On NrdI from Brucella melitensis biotype 2, this minibinder covers a glycine-rich loop and a neighbouring, largely hydrophobic patch formed by helices. The 89-residue binder meets that surface mainly through its third and fourth helices and its C-terminal tail. All structures and binding outcomes here are computed predictions, not assay measurements.

Target sequence: MSLIVYFSSRSGNTHRFVERLGVRSSRIPLEASGALQVREPFVLVTPTYGGGSTKGAVPNPVIRFLNDADNRALIRGVIAAGNSNFGEAFCIAGNIISAKCGVPYLYRFELLGTAEDVGNVRNGMEQFWTRQTQA

Starting binder, the first baseline: GPEEVAREKAQAKRDFEEILKKIIEILGKDDPITKKFKKASEEALIYMPPVILAFFIAVFRKAVKAKSREMIKEATDEMALIVDFIRTP

Predicted starting complex, target first:
Amino acid sequence: MSLIVYFSSRSGNTHRFVERLGVRSSRIPLEASGALQVREPFVLVTPTYGGGSTKGAVPNPVIRFLNDADNRALIRGVIAAGNSNFGEAFCIAGNIISAKCGVPYLYRFELLGTAEDVGNVRNGMEQFWTRQTQA
Amino acid sequence: GPEEVAREKAQAKRDFEEILKKIIEILGKDDPITKKFKKASEEALIYMPPVILAFFIAVFRKAVKAKSREMIKEATDEMALIVDFIRTP
């Protein structure tokens, strides 16, 4: 069973999506004083704040988490949430993290995600980890 | 494929050159923001895939249309931050 590592703002949209997935997960802390160290391969789920936000297409807690080389060695893929009102910035965090970490951008969805998004991610995660194990 | 990426990066280079001309008109050649933009855009062309370049070009087009020093500064700082993030192992 794969690990999901995720960030979610105080709004809780991404947290609710990850809860609906029903998979093992670890949440990146909001506060800079909190640190998360992972010790196993994971897929990252993150919101993006580009377009209408003045800062942080990639949330600062996610940048700090991935600047830790031990965490970065274990990321295997990225999933991004966004807001379609951001236009071209929609889910740009996934593109940035994929470029930084050299991992596939697996899925993107809007806000809380639909039931279809949850199903697609759950099924896709099972297929993805099967391929990772066989490689 | 690689030919498409090269074409998209060549177009992004032309777009950044146009944006630089407008930033110079708004802020002046010697403004620290203008100098930072020039360096950050050159690095972005090396390290960023086309989709991220297109994102920043759109942000800068909005900032120069508004003729806003603050918007140009914020976009420049963000682009430099993301370039540094991507290029750093």

## Variant 1: E74→N

With E74→N, engagement with the target likely intensifies. On helix 4, the glutamate only grazes target T54, whereas the shorter, neutral asparagine rests against target S53. Binder F55 also gains contact with target A57, and binder E78 a hydrogen bond to the target G52 backbone, suggesting a closer fit along the loop. This becomes the baseline.

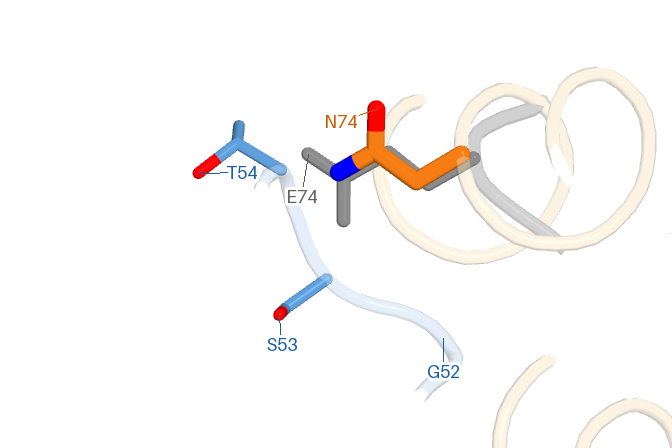
E74→N beside target G52, S53 and T54, with the old side chain gray, the new one orange and target residues blue. Only one of the repeated predictions is pictured each time, with dashes for its possible hydrogen bonds; some don't hold up in repeat predictions, and the text doesn't count them.

## Variant 2: F55→K, A58→Y

Together, F55→K and A58→Y render the binder far less sticky in the prediction. On the baseline's helix 3, F55 lies against target A57, E88, A89 and I92, and binder A58 meets target E88. The variant has no reliable placement. Burying a charge or crowding the interface with tyrosine could each be responsible.

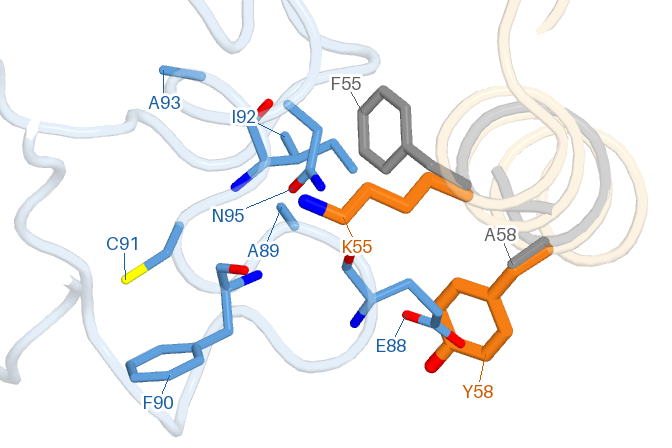
F55→K and A58→Y laid onto the baseline pose, near target E88, A89 and I92.

## Variant 3: P49→L, K62→N, F85→D

After P49→L, K62→N and F85→D, the predicted interface is much less stable. In the baseline, binder P49 touches target A99 from a loop, binder K62 has no steady partner, and F85 on helix 4 nestles among target I63, L66, I96 and K100. No dependable complex emerges. Aspartate in that greasy pocket is my main suspect, though it is not tested alone.

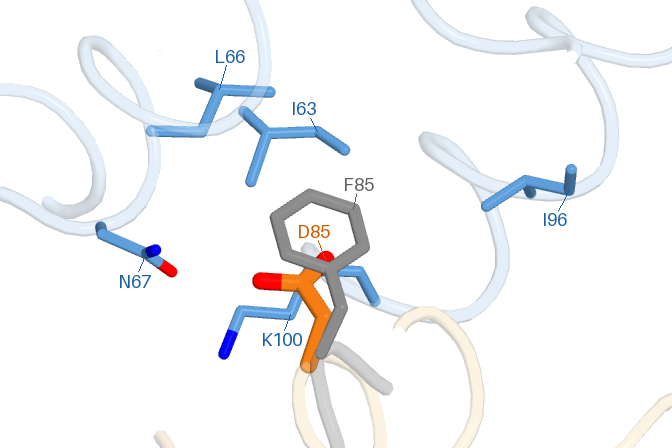
F85→D laid onto the baseline pose, among target I63, L66, I96 and K100.

## Variant 4: F55→M, F85→L, I86→V

The combination of F55→M, F85→L and I86→V seems to hurt predicted binding badly. Both binder rings disappear, and binder I86, which touches target I96 and A99, gets shorter. The binder's position becomes uncertain even though all three replacements are hydrophobic, so size and shape probably matter too.

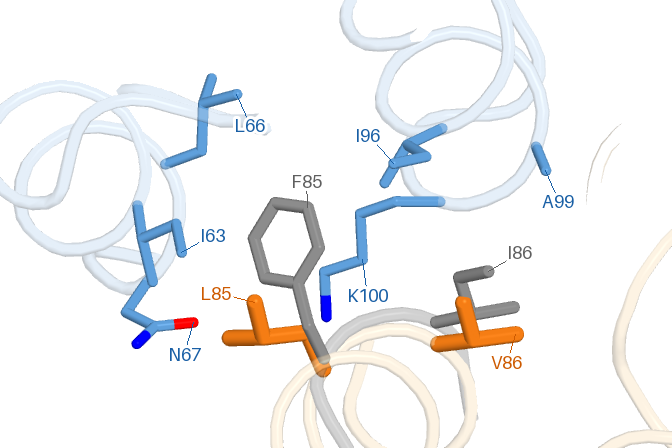
F85→L and I86→V laid onto the baseline pose, near target I63, I96, A99 and K100.

## Variant 5: F55→R, F85→I

With F55→R and F85→I, engagement is expected to fade sharply. There is no trustworthy pose to inspect. Arginine would bring charge to the ring's site beside target A89 and I92, while branched isoleucine may underfill the pocket by target I63 and L66.

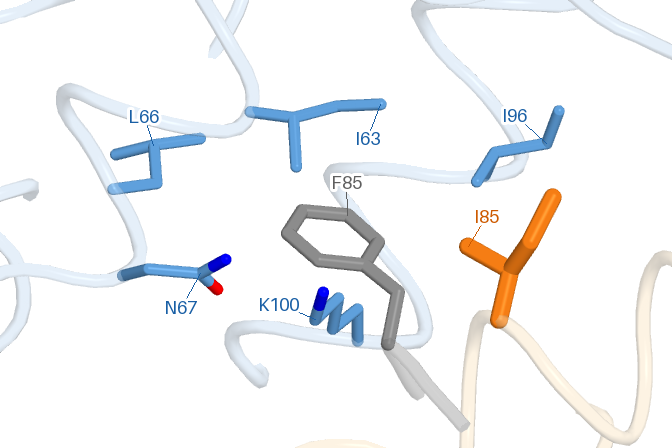
F85→I with target I63, L66, I96 and K100.

## Variant 6: F55→Y, E78→D

F55→Y and E78→D make the modelled binder far stickier. Tyrosine keeps the ring against target A57, A89 and I92 and adds a hydrogen bond to the target G51 backbone. On helix 4, the shorter aspartate retains its contact with target G56 and its bond to the A57 backbone, but gives up G51 and G52.

Binder V59, N74 and L81 now meet target G51, T54 and I63 respectively, while packing against target E88 drops away. Glycine leaves backbone accessible, so the new hydroxyl is an attractive explanation, but the two replacements cannot be separated. Both carry forward.

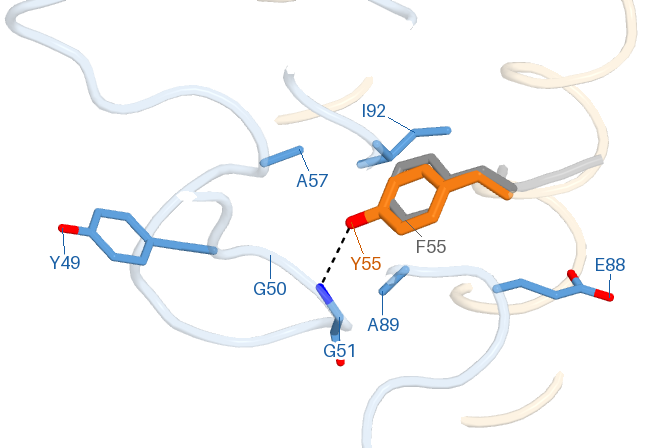
F55→Y with target G51, A57, A89 and I92.

## Variant 7: V51→H, V59→S, M71→E

The computed interface after V51→H, V59→S and M71→E is much less stable. On helix 3, histidine touches target N95 as valine did, but serine loses target G51. On helix 4, glutamate loses methionine's faint contact with target G52. Binder Y55 also loses its hydrogen bond and binder N74 its packing, which points to a loosened hold on the loop.

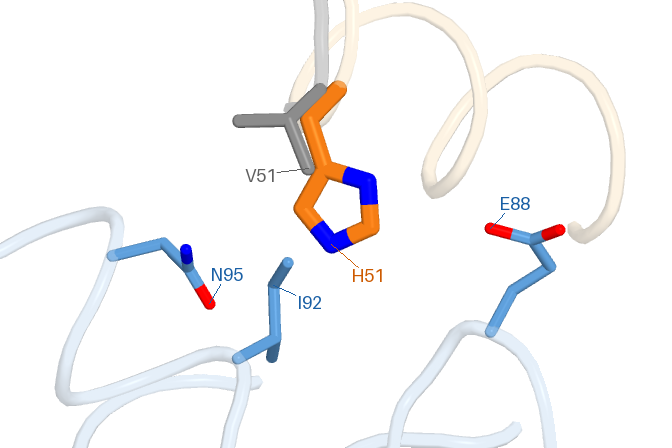
V51→H near target E88, I92 and N95.

## Variant 8: I86→E

On its own, I86→E seems very damaging to predicted binding. The isoleucine, at the end of helix 4, leans on target I96, and with glutamate no convincing complex forms. A carboxylate probably costs too much to desolvate there, even with target K100 nearby.

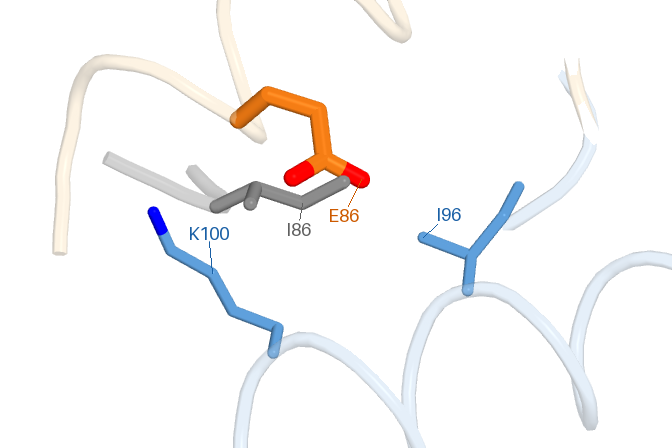
I86→E beside target I96 and K100.

## Variant 9: V59→Y, K62→M

With V59→Y and K62→M, predicted engagement fades. Tyrosine keeps valine's contact with target G51 and adds packing and a backbone hydrogen bond at G52. Methionine loses lysine's slight touch on target F86. Meanwhile, binder N74 stops packing against target S53 and T54, so the local gain may come at a neighbour's expense.

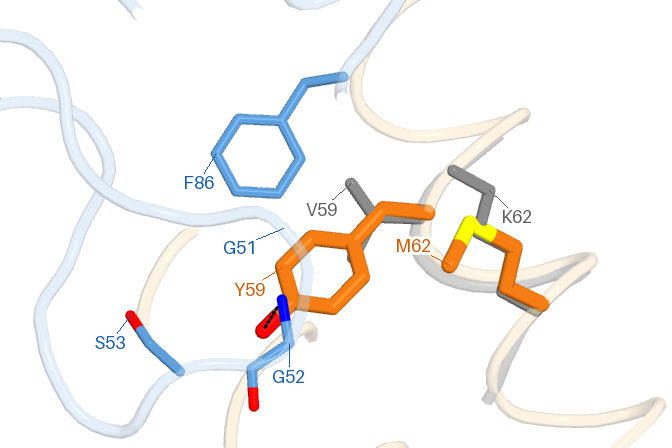
V59→Y and K62→M with target G51, G52, S53 and F86.

## Variant 10: N74→S, L81→F, F85→E

N74→S, L81→F and F85→E are predicted to leave the binder far less sticky. All sit on helix 4, where N74 holds target G52, S53 and T54, and the other two share target I63. The variant cannot be placed reliably. Shorter reach, crowding and a buried charge are all possible causes.

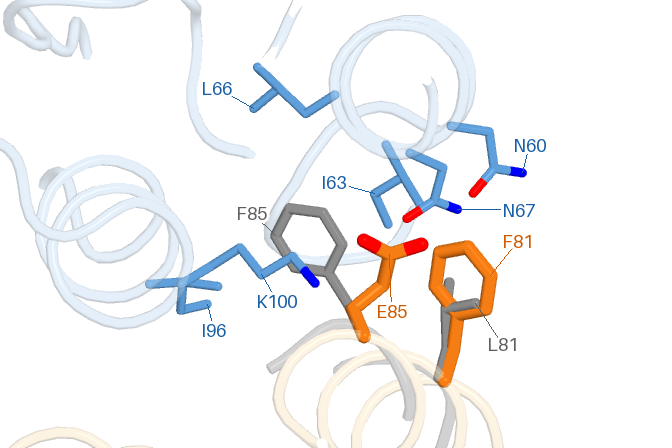
F85→E and L81→F laid onto the baseline pose, near target N60, I63, L66 and I96.

## Variant 11: I52→K, F85→Q

After I52→K and F85→Q, the modelled interface is far less stable. Binder I52 on helix 3 normally covers target N95 and I96, and binder F85 also meets I96. No credible pose remains, plausibly because two polar side chains now face a hydrophobic patch.

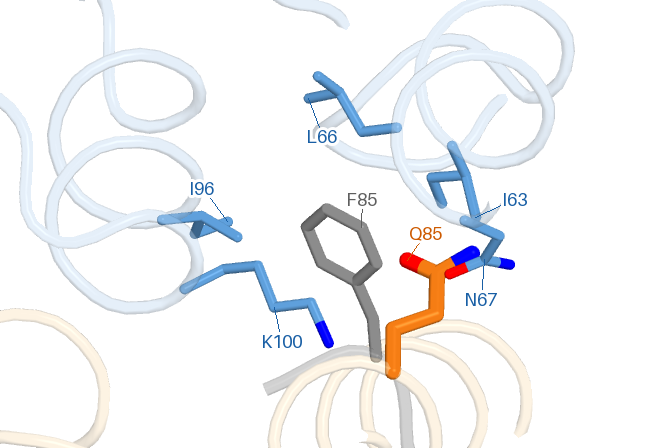
F85→Q laid onto the baseline pose, among target I63, L66, I96 and K100.

## Variant 12: N74→Q

N74→Q seems to hurt computed binding. Asparagine bonds to the target G52 backbone, while glutamine bonds to the S53 backbone and still touches T54. Binder Y55 loses its bond to target G51, and binder V59 its packing there. One extra methylene apparently shifts the fit along the loop.

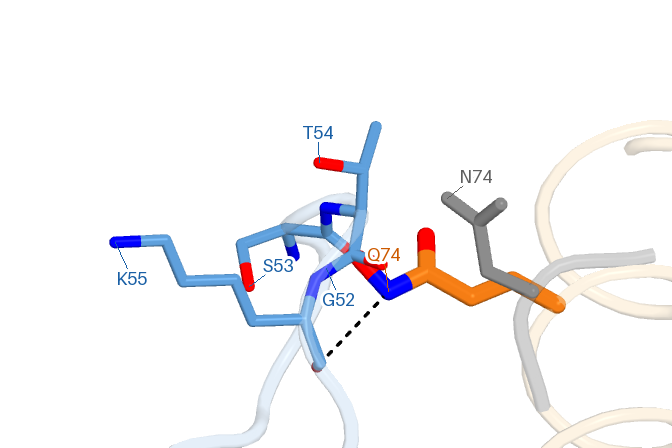
N74→Q beside target G52, S53 and T54.

## Variant 13: E70→L, L81→V

With E70→L and L81→V, predicted engagement remains about steady. These helix 4 replacements remove a glancing contact with target T54 and weaken the packing against target I63, respectively. Neither contact appears decisive, and the baseline stays unchanged.

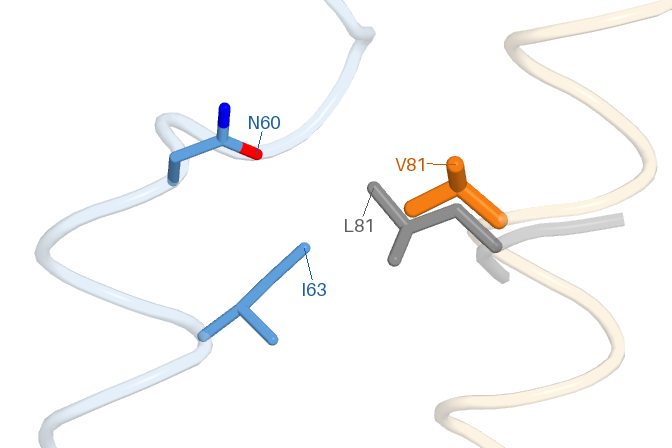
L81→V near target N60 and I63.

## Variant 14: Y55→Q, E70→D, F85→D

Y55→Q, E70→D and F85→D render the modelled binder much less sticky. Binder E70 only brushes target T54, so the likelier cause is losing the rings that face target I92 and the I63 pocket. Without a reliable pose, that remains an inference.

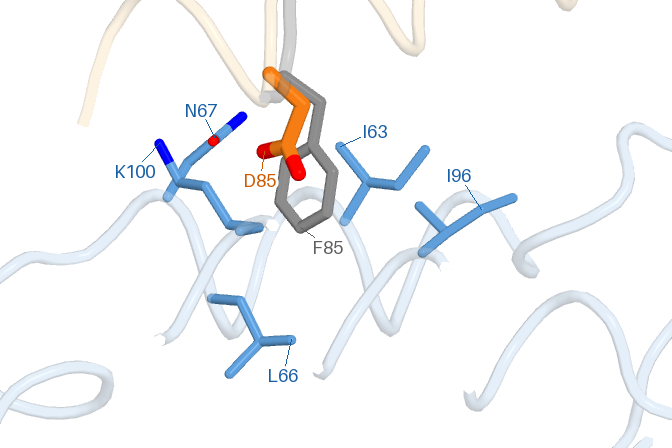
F85→D laid onto the baseline pose, with target I63, L66, I96 and K100.

## Variant 15: A54→K, I86→L, P89→E

After A54→K, I86→L and P89→E, the interface is predicted to be more stable. Lysine on helix 3 finds no steady partner, where alanine skimmed target E88. Leucine stays hydrophobic but lies against target A99 and K100 instead of I96. The terminal glutamate keeps proline's backbone hydrogen bond to target R72, and binder N74 gains packing on target G52.

Better packing or longer-range attraction to target E88 and R72 could contribute, but no replacement is isolated. All three enter the baseline.

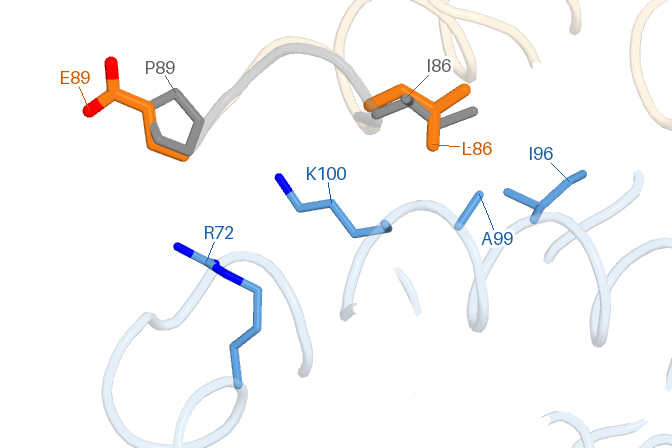
I86→L and P89→E with target R72, I96, A99 and K100.

## Variant 16: V59→Q, T88→S

With V59→Q and T88→S, engagement is expected to weaken. Glutamine trades valine's packing on target G51 for light touches on G51, G52 and A89. In the tail, serine keeps the backbone bond to target K100 and adds another hydrogen bond to it. That apparently cannot offset losses at the loop, including binder Y55's hydrogen bond and binder N74's packing on target G52.

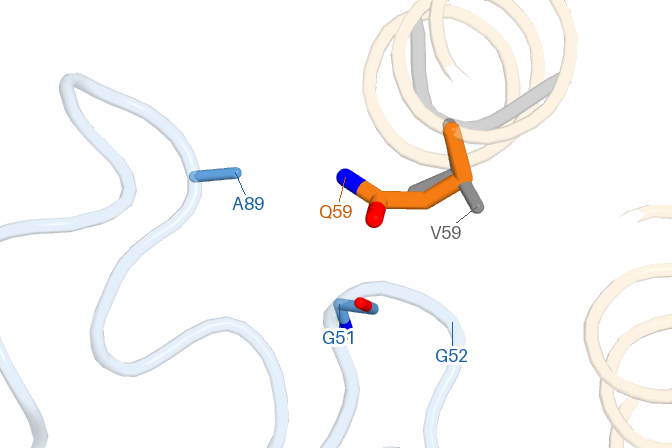
V59→Q near target G51, G52 and A89.

## What the predictions favor

The best design is variant 15, predicted to bind far better than the start. It carries A54→K, F55→Y, E74→N, E78→D, I86→L and P89→E.

Final sequence: GPEEVAREKAQAKRDFEEILKKIIEILGKDDPITKKFKKASEEALIYMPPVILKYFIAVFRKAVKAKSREMIKNATDDMALIVDFLRTE

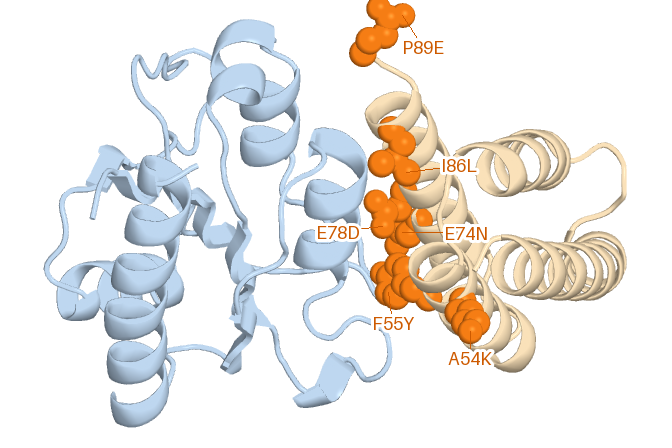
The final complex, with the target pale blue, the binder pale orange and side chains that differ from the start as orange spheres.

Against the target's glycine-rich loop, the predictions favor binder side chains of just the length to bond with backbone: tyrosine at 55, asparagine at 74 and aspartate at 78, with a compact valine at 59.

Against the helical patch, they favor hydrophobic binder residues: F85 in the pocket, I52 and I82 over target I96, and leucine or isoleucine at 86. Every variant replacing F85 fares far worse, although each also carries other replacements. The binder's tail holds target K100 and R72 through its backbone, and binder positions 70 and 81 appear more forgiving.

The predictions argue against glutamate at binder position 86, polar residues facing the hydrophobic patch, giving up the rings at 55 and 85, and adding a hydrogen bond at the cost of the existing fit along the loop.